User: The target is the flavodoxin-like domain-containing protein from Porcincola intestinalis.

Target sequence: MSKILVVYYSLDGNTELAANQIKDITGADLEQLIPEHEPVRKGFRKLAAGGFQALIHYKPRIKRLRHNLEDYETIVIASPVWAGTCPPAMETFLNKESFSGKEVVICACSASGKADRMIDRIRHFVGRDNTVSVTTSLVSPLKDPDKTRQRLEEFCLAWAE

Starting minibinder sequence: SKEEIRRELRILRRIFRPNYNRRTYLENADDEPSEETREEIEELREILQEIRPEMLRLPRMLQ

The two are predicted to dock like this:
Amino acid sequence: MSKILVVYYSLDGNTELAANQIKDITGADLEQLIPEHEPVRKGFRKLAAGGFQALIHYKPRIKRLRHNLEDYETIVIASPVWAGTCPPAMETFLNKESFSGKEVVICACSASGKADRMIDRIRHFVGRDNTVSVTTSLVSPLKDPDKTRQRLEEFCLAWAE
Amino acid sequence: SKEEIRRELRILRRIFRPNYNRRTYLENADDEPSEETREEIEELREILQEIRPEMLRLPRMLQ
């Protein structure tokens, strides 16, 4: 049997909704990346000026994962696009965790849908030792969860057994 | 047989995946795509729609 883990980071809930829909469609387990000392989480509305710039440059440690990546055959990486690339917590995960021989599937979330730089960044981290098979880019999942679900059902059809 | 069904699914996925990836890339690459790009997107959608019913049917036969 194929085992699927969705590894995701989410600040405002868009990527979390997508990750949960992938779990509902495929039966995947979920691993949320949690920064140990994430600043300004409660006050994220005040991030619009300088706080967001601090958040995208902060290189956090992340809490110990609850799942062992070796138990899974397929790793779904679900991430928002921040400043055209990966959020720092996702980069910490990609640098810290070593895995090989996996099918990697990428689900990007953004307001614009433009995710190529982030997807290429993730390929750089994982693609030598793994197969990056399917990628998708979602526009603002929280604004239209039903459309997001329809897109994710098609997405999962491409790779989920 | 179940092995024949699995073989057919593998073939369909080999066709589906690159068309899915290309369509998704084109849909998100430009806010104002050219007419040629819009035509390619529609052709990809048609291919994916044609394959999709069998991609849904065959896994149920393995249950």

All structures and outcomes here are computed rather than measured, so real binding may differ.

Does R13I/A29I in the binder sacrifice predicted binding strength?

Advisor: Yes, a great deal of predicted strength is sacrificed. Binder R13, on the first helix, forms a salt bridge with target E161 and a hydrogen bond to the A160 backbone, and an isoleucine side chain can make neither. Binder A29, in a loop, only grazes target K114. Losing arginine seems the likelier cause, but the two mutations are not separated.

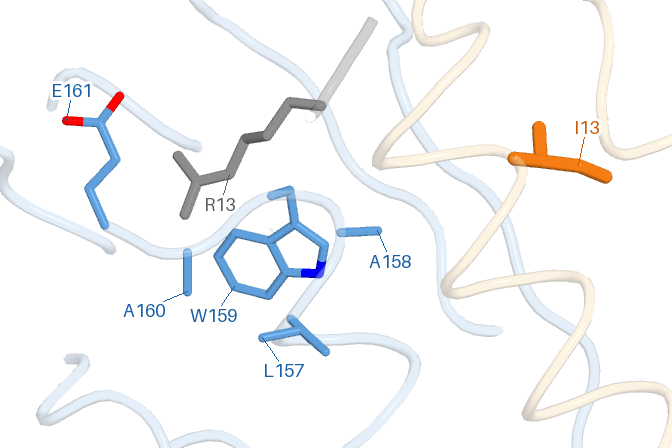
R13I is overlaid on the earlier pose near target L157 to E161, with the old side chain gray, the new one orange and target residues blue. Each close-up shows one of several predicted models, with close polar atoms joined by dashes; the text follows the consensus of the predictions, so the two can differ.

User: Does R13H/E27R reduce modelled binding to the target?

Advisor: Yes, it reduces modelled binding sharply. Histidine is shorter than arginine and mostly neutral, a poor substitute opposite target E161. Binder E27, also on the first helix, pairs with target R151, so arginine there would turn attraction into repulsion. Either mutation could be responsible.

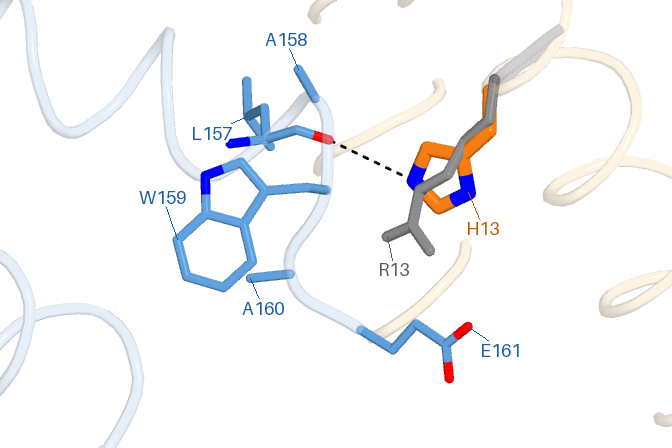
R13H is shown with target L157 to E161.

User: How would E27P change the interaction with the target?

Advisor: It is predicted to weaken it greatly. Proline removes the charge that pairs with target R151, and it lacks the backbone hydrogen used in helical bonding, so it may also distort the end of the binder's first helix.

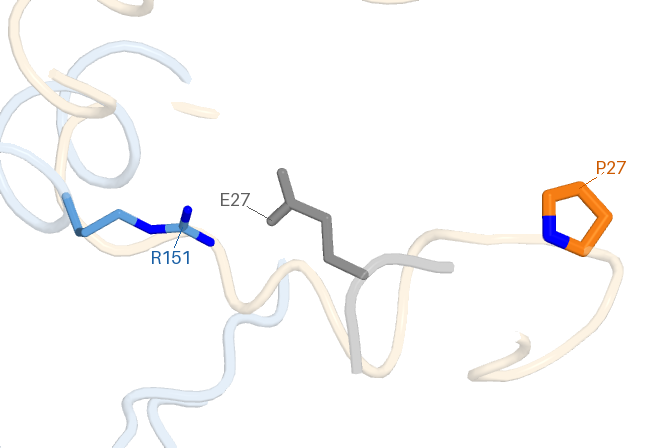
E27P is overlaid on the earlier pose beside target R151.

User: If R13E/Y20W were made, would binding be expected to suffer?

Advisor: Yes, predicted binding would suffer badly. Binder Y20, on the first helix, rests against target V134, T136, E154 and F155 and hydrogen-bonds to T136. Tryptophan may be too bulky for that site, while R13E puts a negative charge where the binder meets target E161, itself negative.

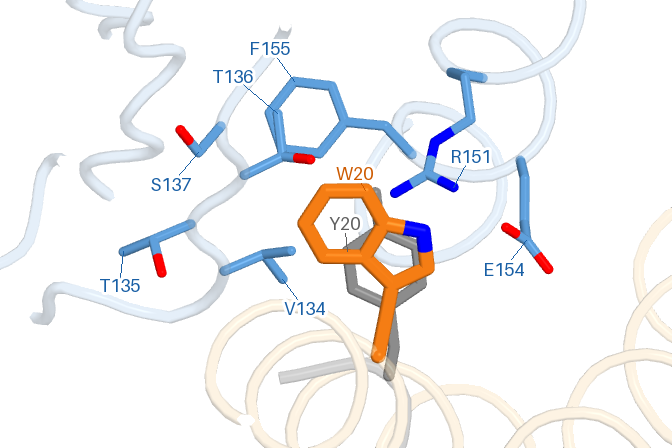
Y20W is overlaid on the earlier pose among target residues including V134, T136, E154 and F155.

User: Could R17Y/L48A give the binder a tighter predicted hold?

Advisor: No, a much looser hold is predicted. Binder R17, on the first helix, bridges to target E103, lies against V134 and A158, and hydrogen-bonds to the A158 backbone. Tyrosine cannot supply its charge. Binder L48, on the second helix, only brushes target E154, though shrinking it might disturb the binder's own packing.

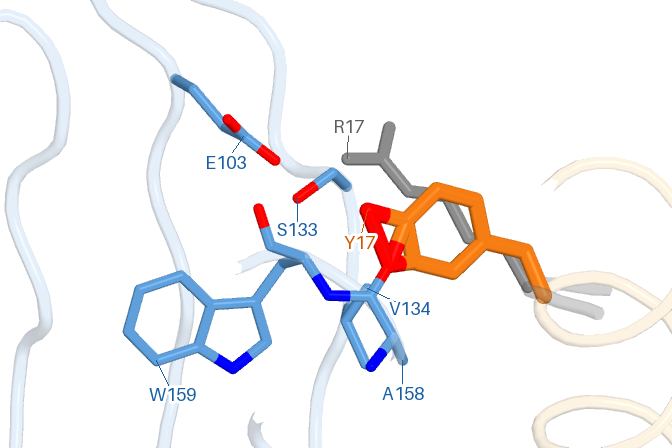
R17Y is shown with target E103, S133, V134, A158 and W159.

User: Does R17V/Y20M sacrifice computed binding strength?

Advisor: Yes, computed strength falls. Valine is too short and nonpolar to pair with target E103, and methionine gives up both the ring lying against V134 and F155 and the hydrogen bond to T136. The mutant has no reliably predicted placement, so any replacement contacts are unknown.

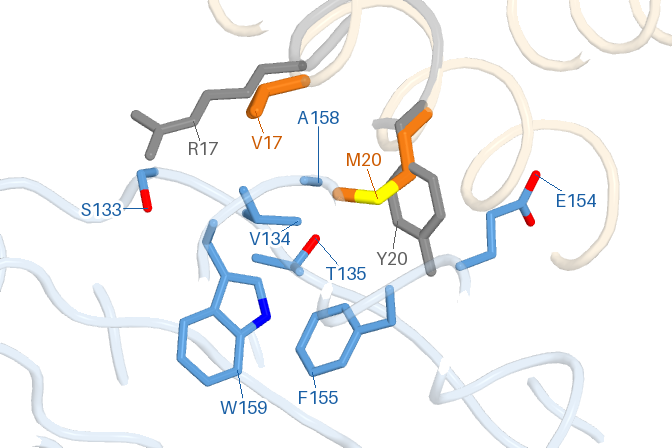
R17V/Y20M is overlaid on the earlier pose near target V134, E154, F155 and A158.

User: Does E27D reduce predicted binding?

Advisor: Yes, it reduces it by a wide margin in the prediction. Aspartate keeps the negative charge but is one carbon shorter than glutamate. The salt bridge to target R151 may therefore depend on reach as well as charge, although no dependable structure confirms this.

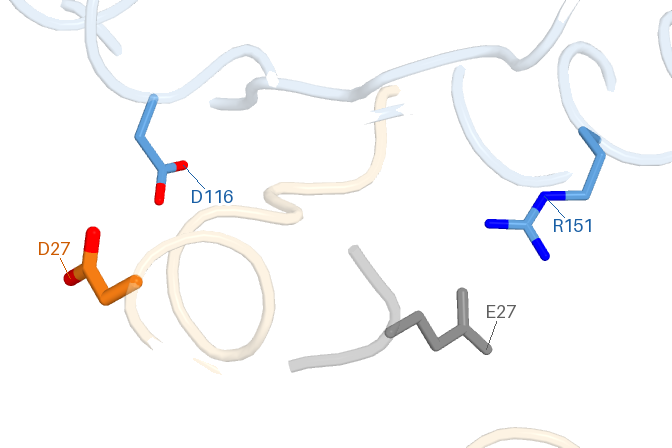
E27D is overlaid on the earlier pose with target D116 and R151.

User: How would R13H/E27D change the interaction?

Advisor: It would be expected to weaken it. Both mutations alter salt-bridging residues of the binder, the partners of target E161 and R151. The drop is smaller than with E27D alone, which the contacts do not explain. The starting sequence is still the working design.

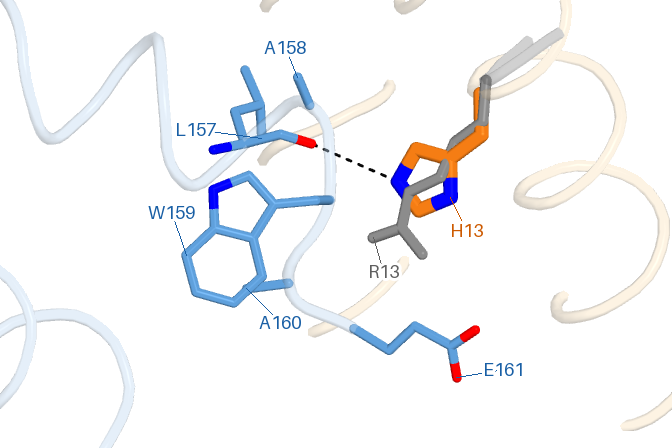
R13H is shown beside target L157, A158, W159, A160 and E161.

User: If F16R were made, would modelled binding suffer?

Advisor: Yes, modelled binding would suffer severely. Binder F16, on the first helix, covers target A158. Alanine's small nonpolar side chain suits an aromatic neighbor, whereas arginine brings a charge that is probably costly to shield from water there.

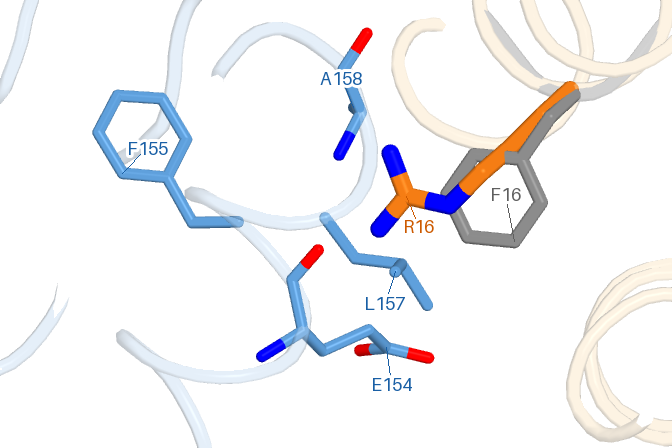
F16R is overlaid on the earlier pose near target E154, F155, L157 and A158.

User: Could L48D tighten the binder's predicted hold on the target?

Advisor: No, the predicted hold is far looser. Binder L48 has only marginal contact with target E154, so losing that touch explains little. Aspartate might repel E154, or it might destabilize the binder's second helix, since it favors helices much less than leucine does.

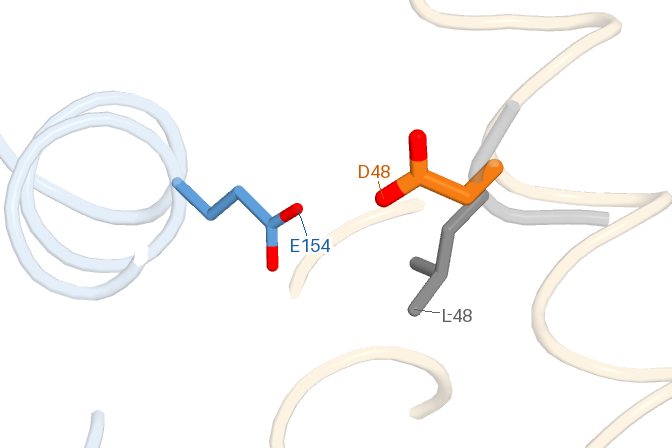
L48D is shown with target E154.

User: Does R13A/R17G sacrifice expected binding strength?

Advisor: Yes, a large loss is expected. Neither new residue can reproduce the arginines' salt bridges to target E161 and E103 or their hydrogen bonds to the backbone of A160 and A158. Glycine may also loosen the binder's helix. How the loss divides between the mutations is unknown.

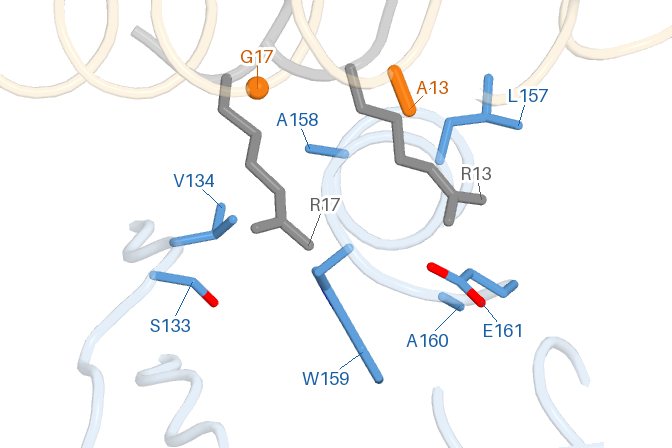
R13A/R17G is shown with target residues including V134, A158, A160 and E161.

User: Does F16N/N21D reduce computed binding?

Advisor: Yes, computed binding drops steeply. F16N puts a small polar group in place of the ring on target A158. Binder N21, on the first helix, hydrogen-bonds to the backbone of target S133 and T135. Its amide can both donate and accept hydrogen bonds, while aspartate only accepts, so part of that pairing may fail too.

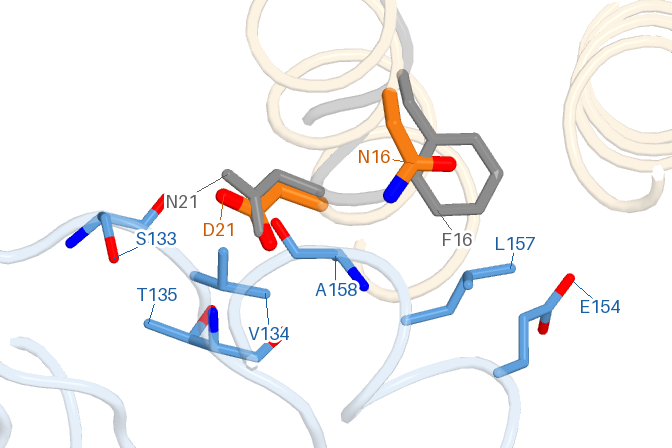
F16N/N21D is overlaid on the earlier pose near target S133, T135, L157 and A158.

User: How would F16E change the interaction with the target?

Advisor: It would greatly weaken the predicted interaction. Glutamate removes the aromatic cover from target A158 and brings a negative charge near E154. Since both charges fare poorly at binder position 16, the shared problem is probably the loss of nonpolar packing.

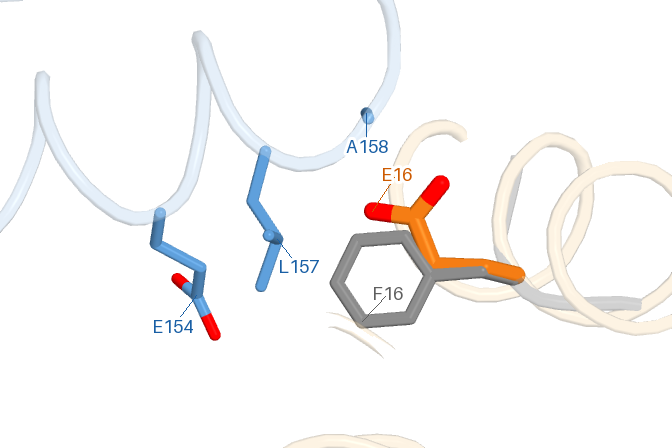
F16E is overlaid on the earlier pose beside target E154, L157 and A158.

User: If E27F were made, would predicted binding suffer?

Advisor: Yes, it is predicted to suffer, though less than with E27P or E27D alone. Phenylalanine cannot form the salt bridge with target R151. It suits a helix better than proline or aspartate, which might soften the loss, but its placement is uncertain. The working design remains the starting sequence.

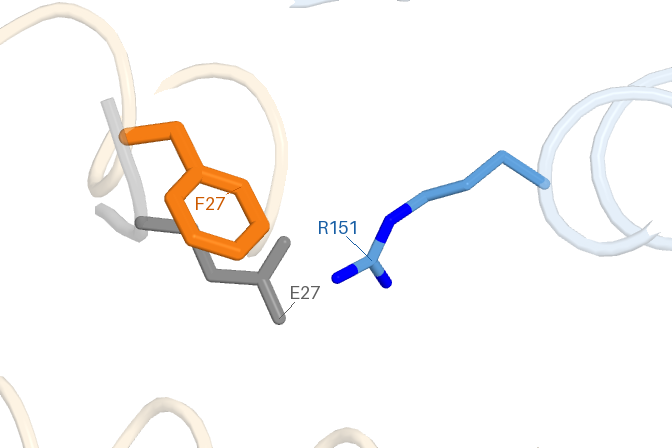
E27F is shown with target R151.

User: Could I11T give the binder a tighter modelled hold?

Advisor: Yes, the modelled hold is tighter, and I11T joins the working design. Binder position 11 is on the first helix, and neither isoleucine nor threonine makes a consistent contact with the target, so the contacts do not explain the gain. The smaller, more polar side chain may act indirectly through the binder's own structure.

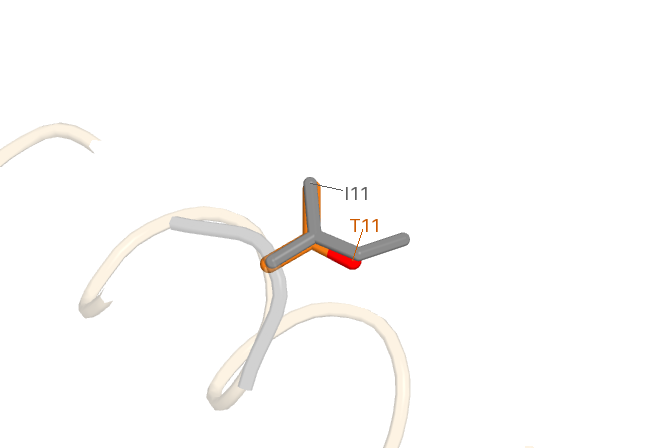
I11T is shown with no target residue close enough to draw.

User: Does adding Y20F sacrifice predicted binding strength?

Advisor: Yes, predicted strength falls relative to the I11T working design, so this mutant is set aside. Phenylalanine still sits against target V134, T136, E154 and F155, but without the hydroxyl it loses the hydrogen bond to T136. Elsewhere, binder T24 gains a hydrogen bond to the target T135 backbone, and binder R13 loses the packing against target A158 that it has in the working design. The losses appear to outweigh the gain.

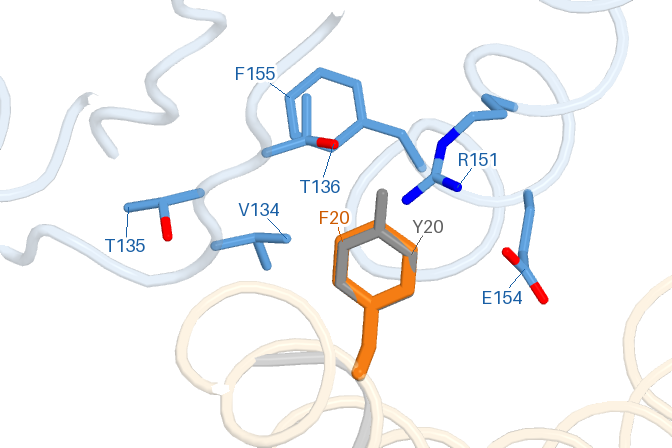
Y20F is shown with target V134, T135, T136, R151, E154 and F155.

User: Does adding Y20F/P59W reduce modelled binding?

Advisor: No, it increases modelled binding greatly, and both mutations join I11T in the working design. Binder F20 again keeps the ring contacts and loses the hydrogen bond to target T136. On the binder's second helix, P59 has no lasting target contact, whereas W59 lies against target L157 and hydrogen-bonds to the A160 backbone. Tryptophan suits that spot by combining a broad nonpolar face with a hydrogen-bond donor, and replacing proline may also steady the helix.

Binder R13 gains hydrogen bonds to the backbone of target L157 and A158, plus packing against W159. Meanwhile, binder F16 stops packing against target L157, and binder R17 against target A158. Since Y20F alone is unfavorable, the gain points to P59W, although W59 is not tested alongside Y20.

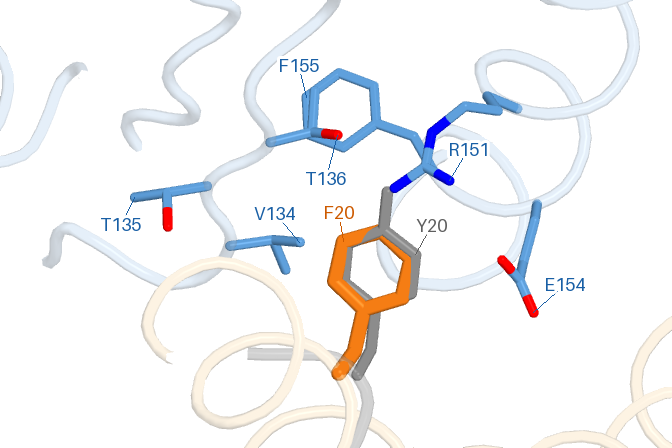
Y20F, from the Y20F/P59W mutant, is shown near target V134, T136, E154 and F155.

User: Which design comes out best overall?

Advisor: It is I11T/Y20F/P59W, which has a confidently modelled interface and is predicted to bind far better than the starting design.

Final sequence: SKEEIRRELRTLRRIFRPNFNRRTYLENADDEPSEETREEIEELREILQEIRPEMLRLWRMLQ

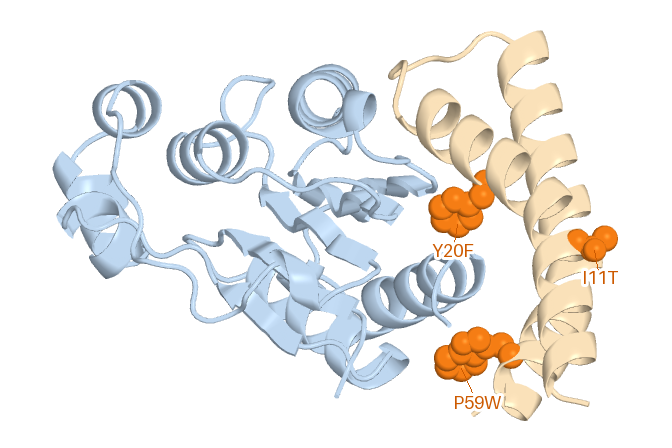
The whole final complex is shown with the target pale blue, the binder pale orange and the side chains changed by I11T/Y20F/P59W as orange spheres.

User: What does this target want from a binder?

Advisor: The predictions favor a first helix with aromatic residues flanked by long charged ones. Binder R13 and R17 pair with target E161 and E103 and bond to the backbone near the target's C-terminus, while binder E27 reaches target R151. Binder F16 covers target A158, and a ring at binder position 20 fits against target V134, T136, E154 and F155, with tyrosine preferred to phenylalanine in the direct comparison. Binder N21 and T24 add hydrogen bonds to the target backbone around T135. The case for R13, R17 and N21 is less direct, since they change only in double mutants, and T24 is never varied.

On the second helix, the predictions favor nonpolar packing around target L157, from binder M55, L56 and especially W59, which also bonds to the target backbone. They also favor T11 and L48 in the binder, for reasons the contacts leave unclear.

They argue against a charge at binder position 16, aspartate at 48, and shortening or removing the acidic side chain at 27. Even keeping the same charge there is not enough to preserve predicted binding.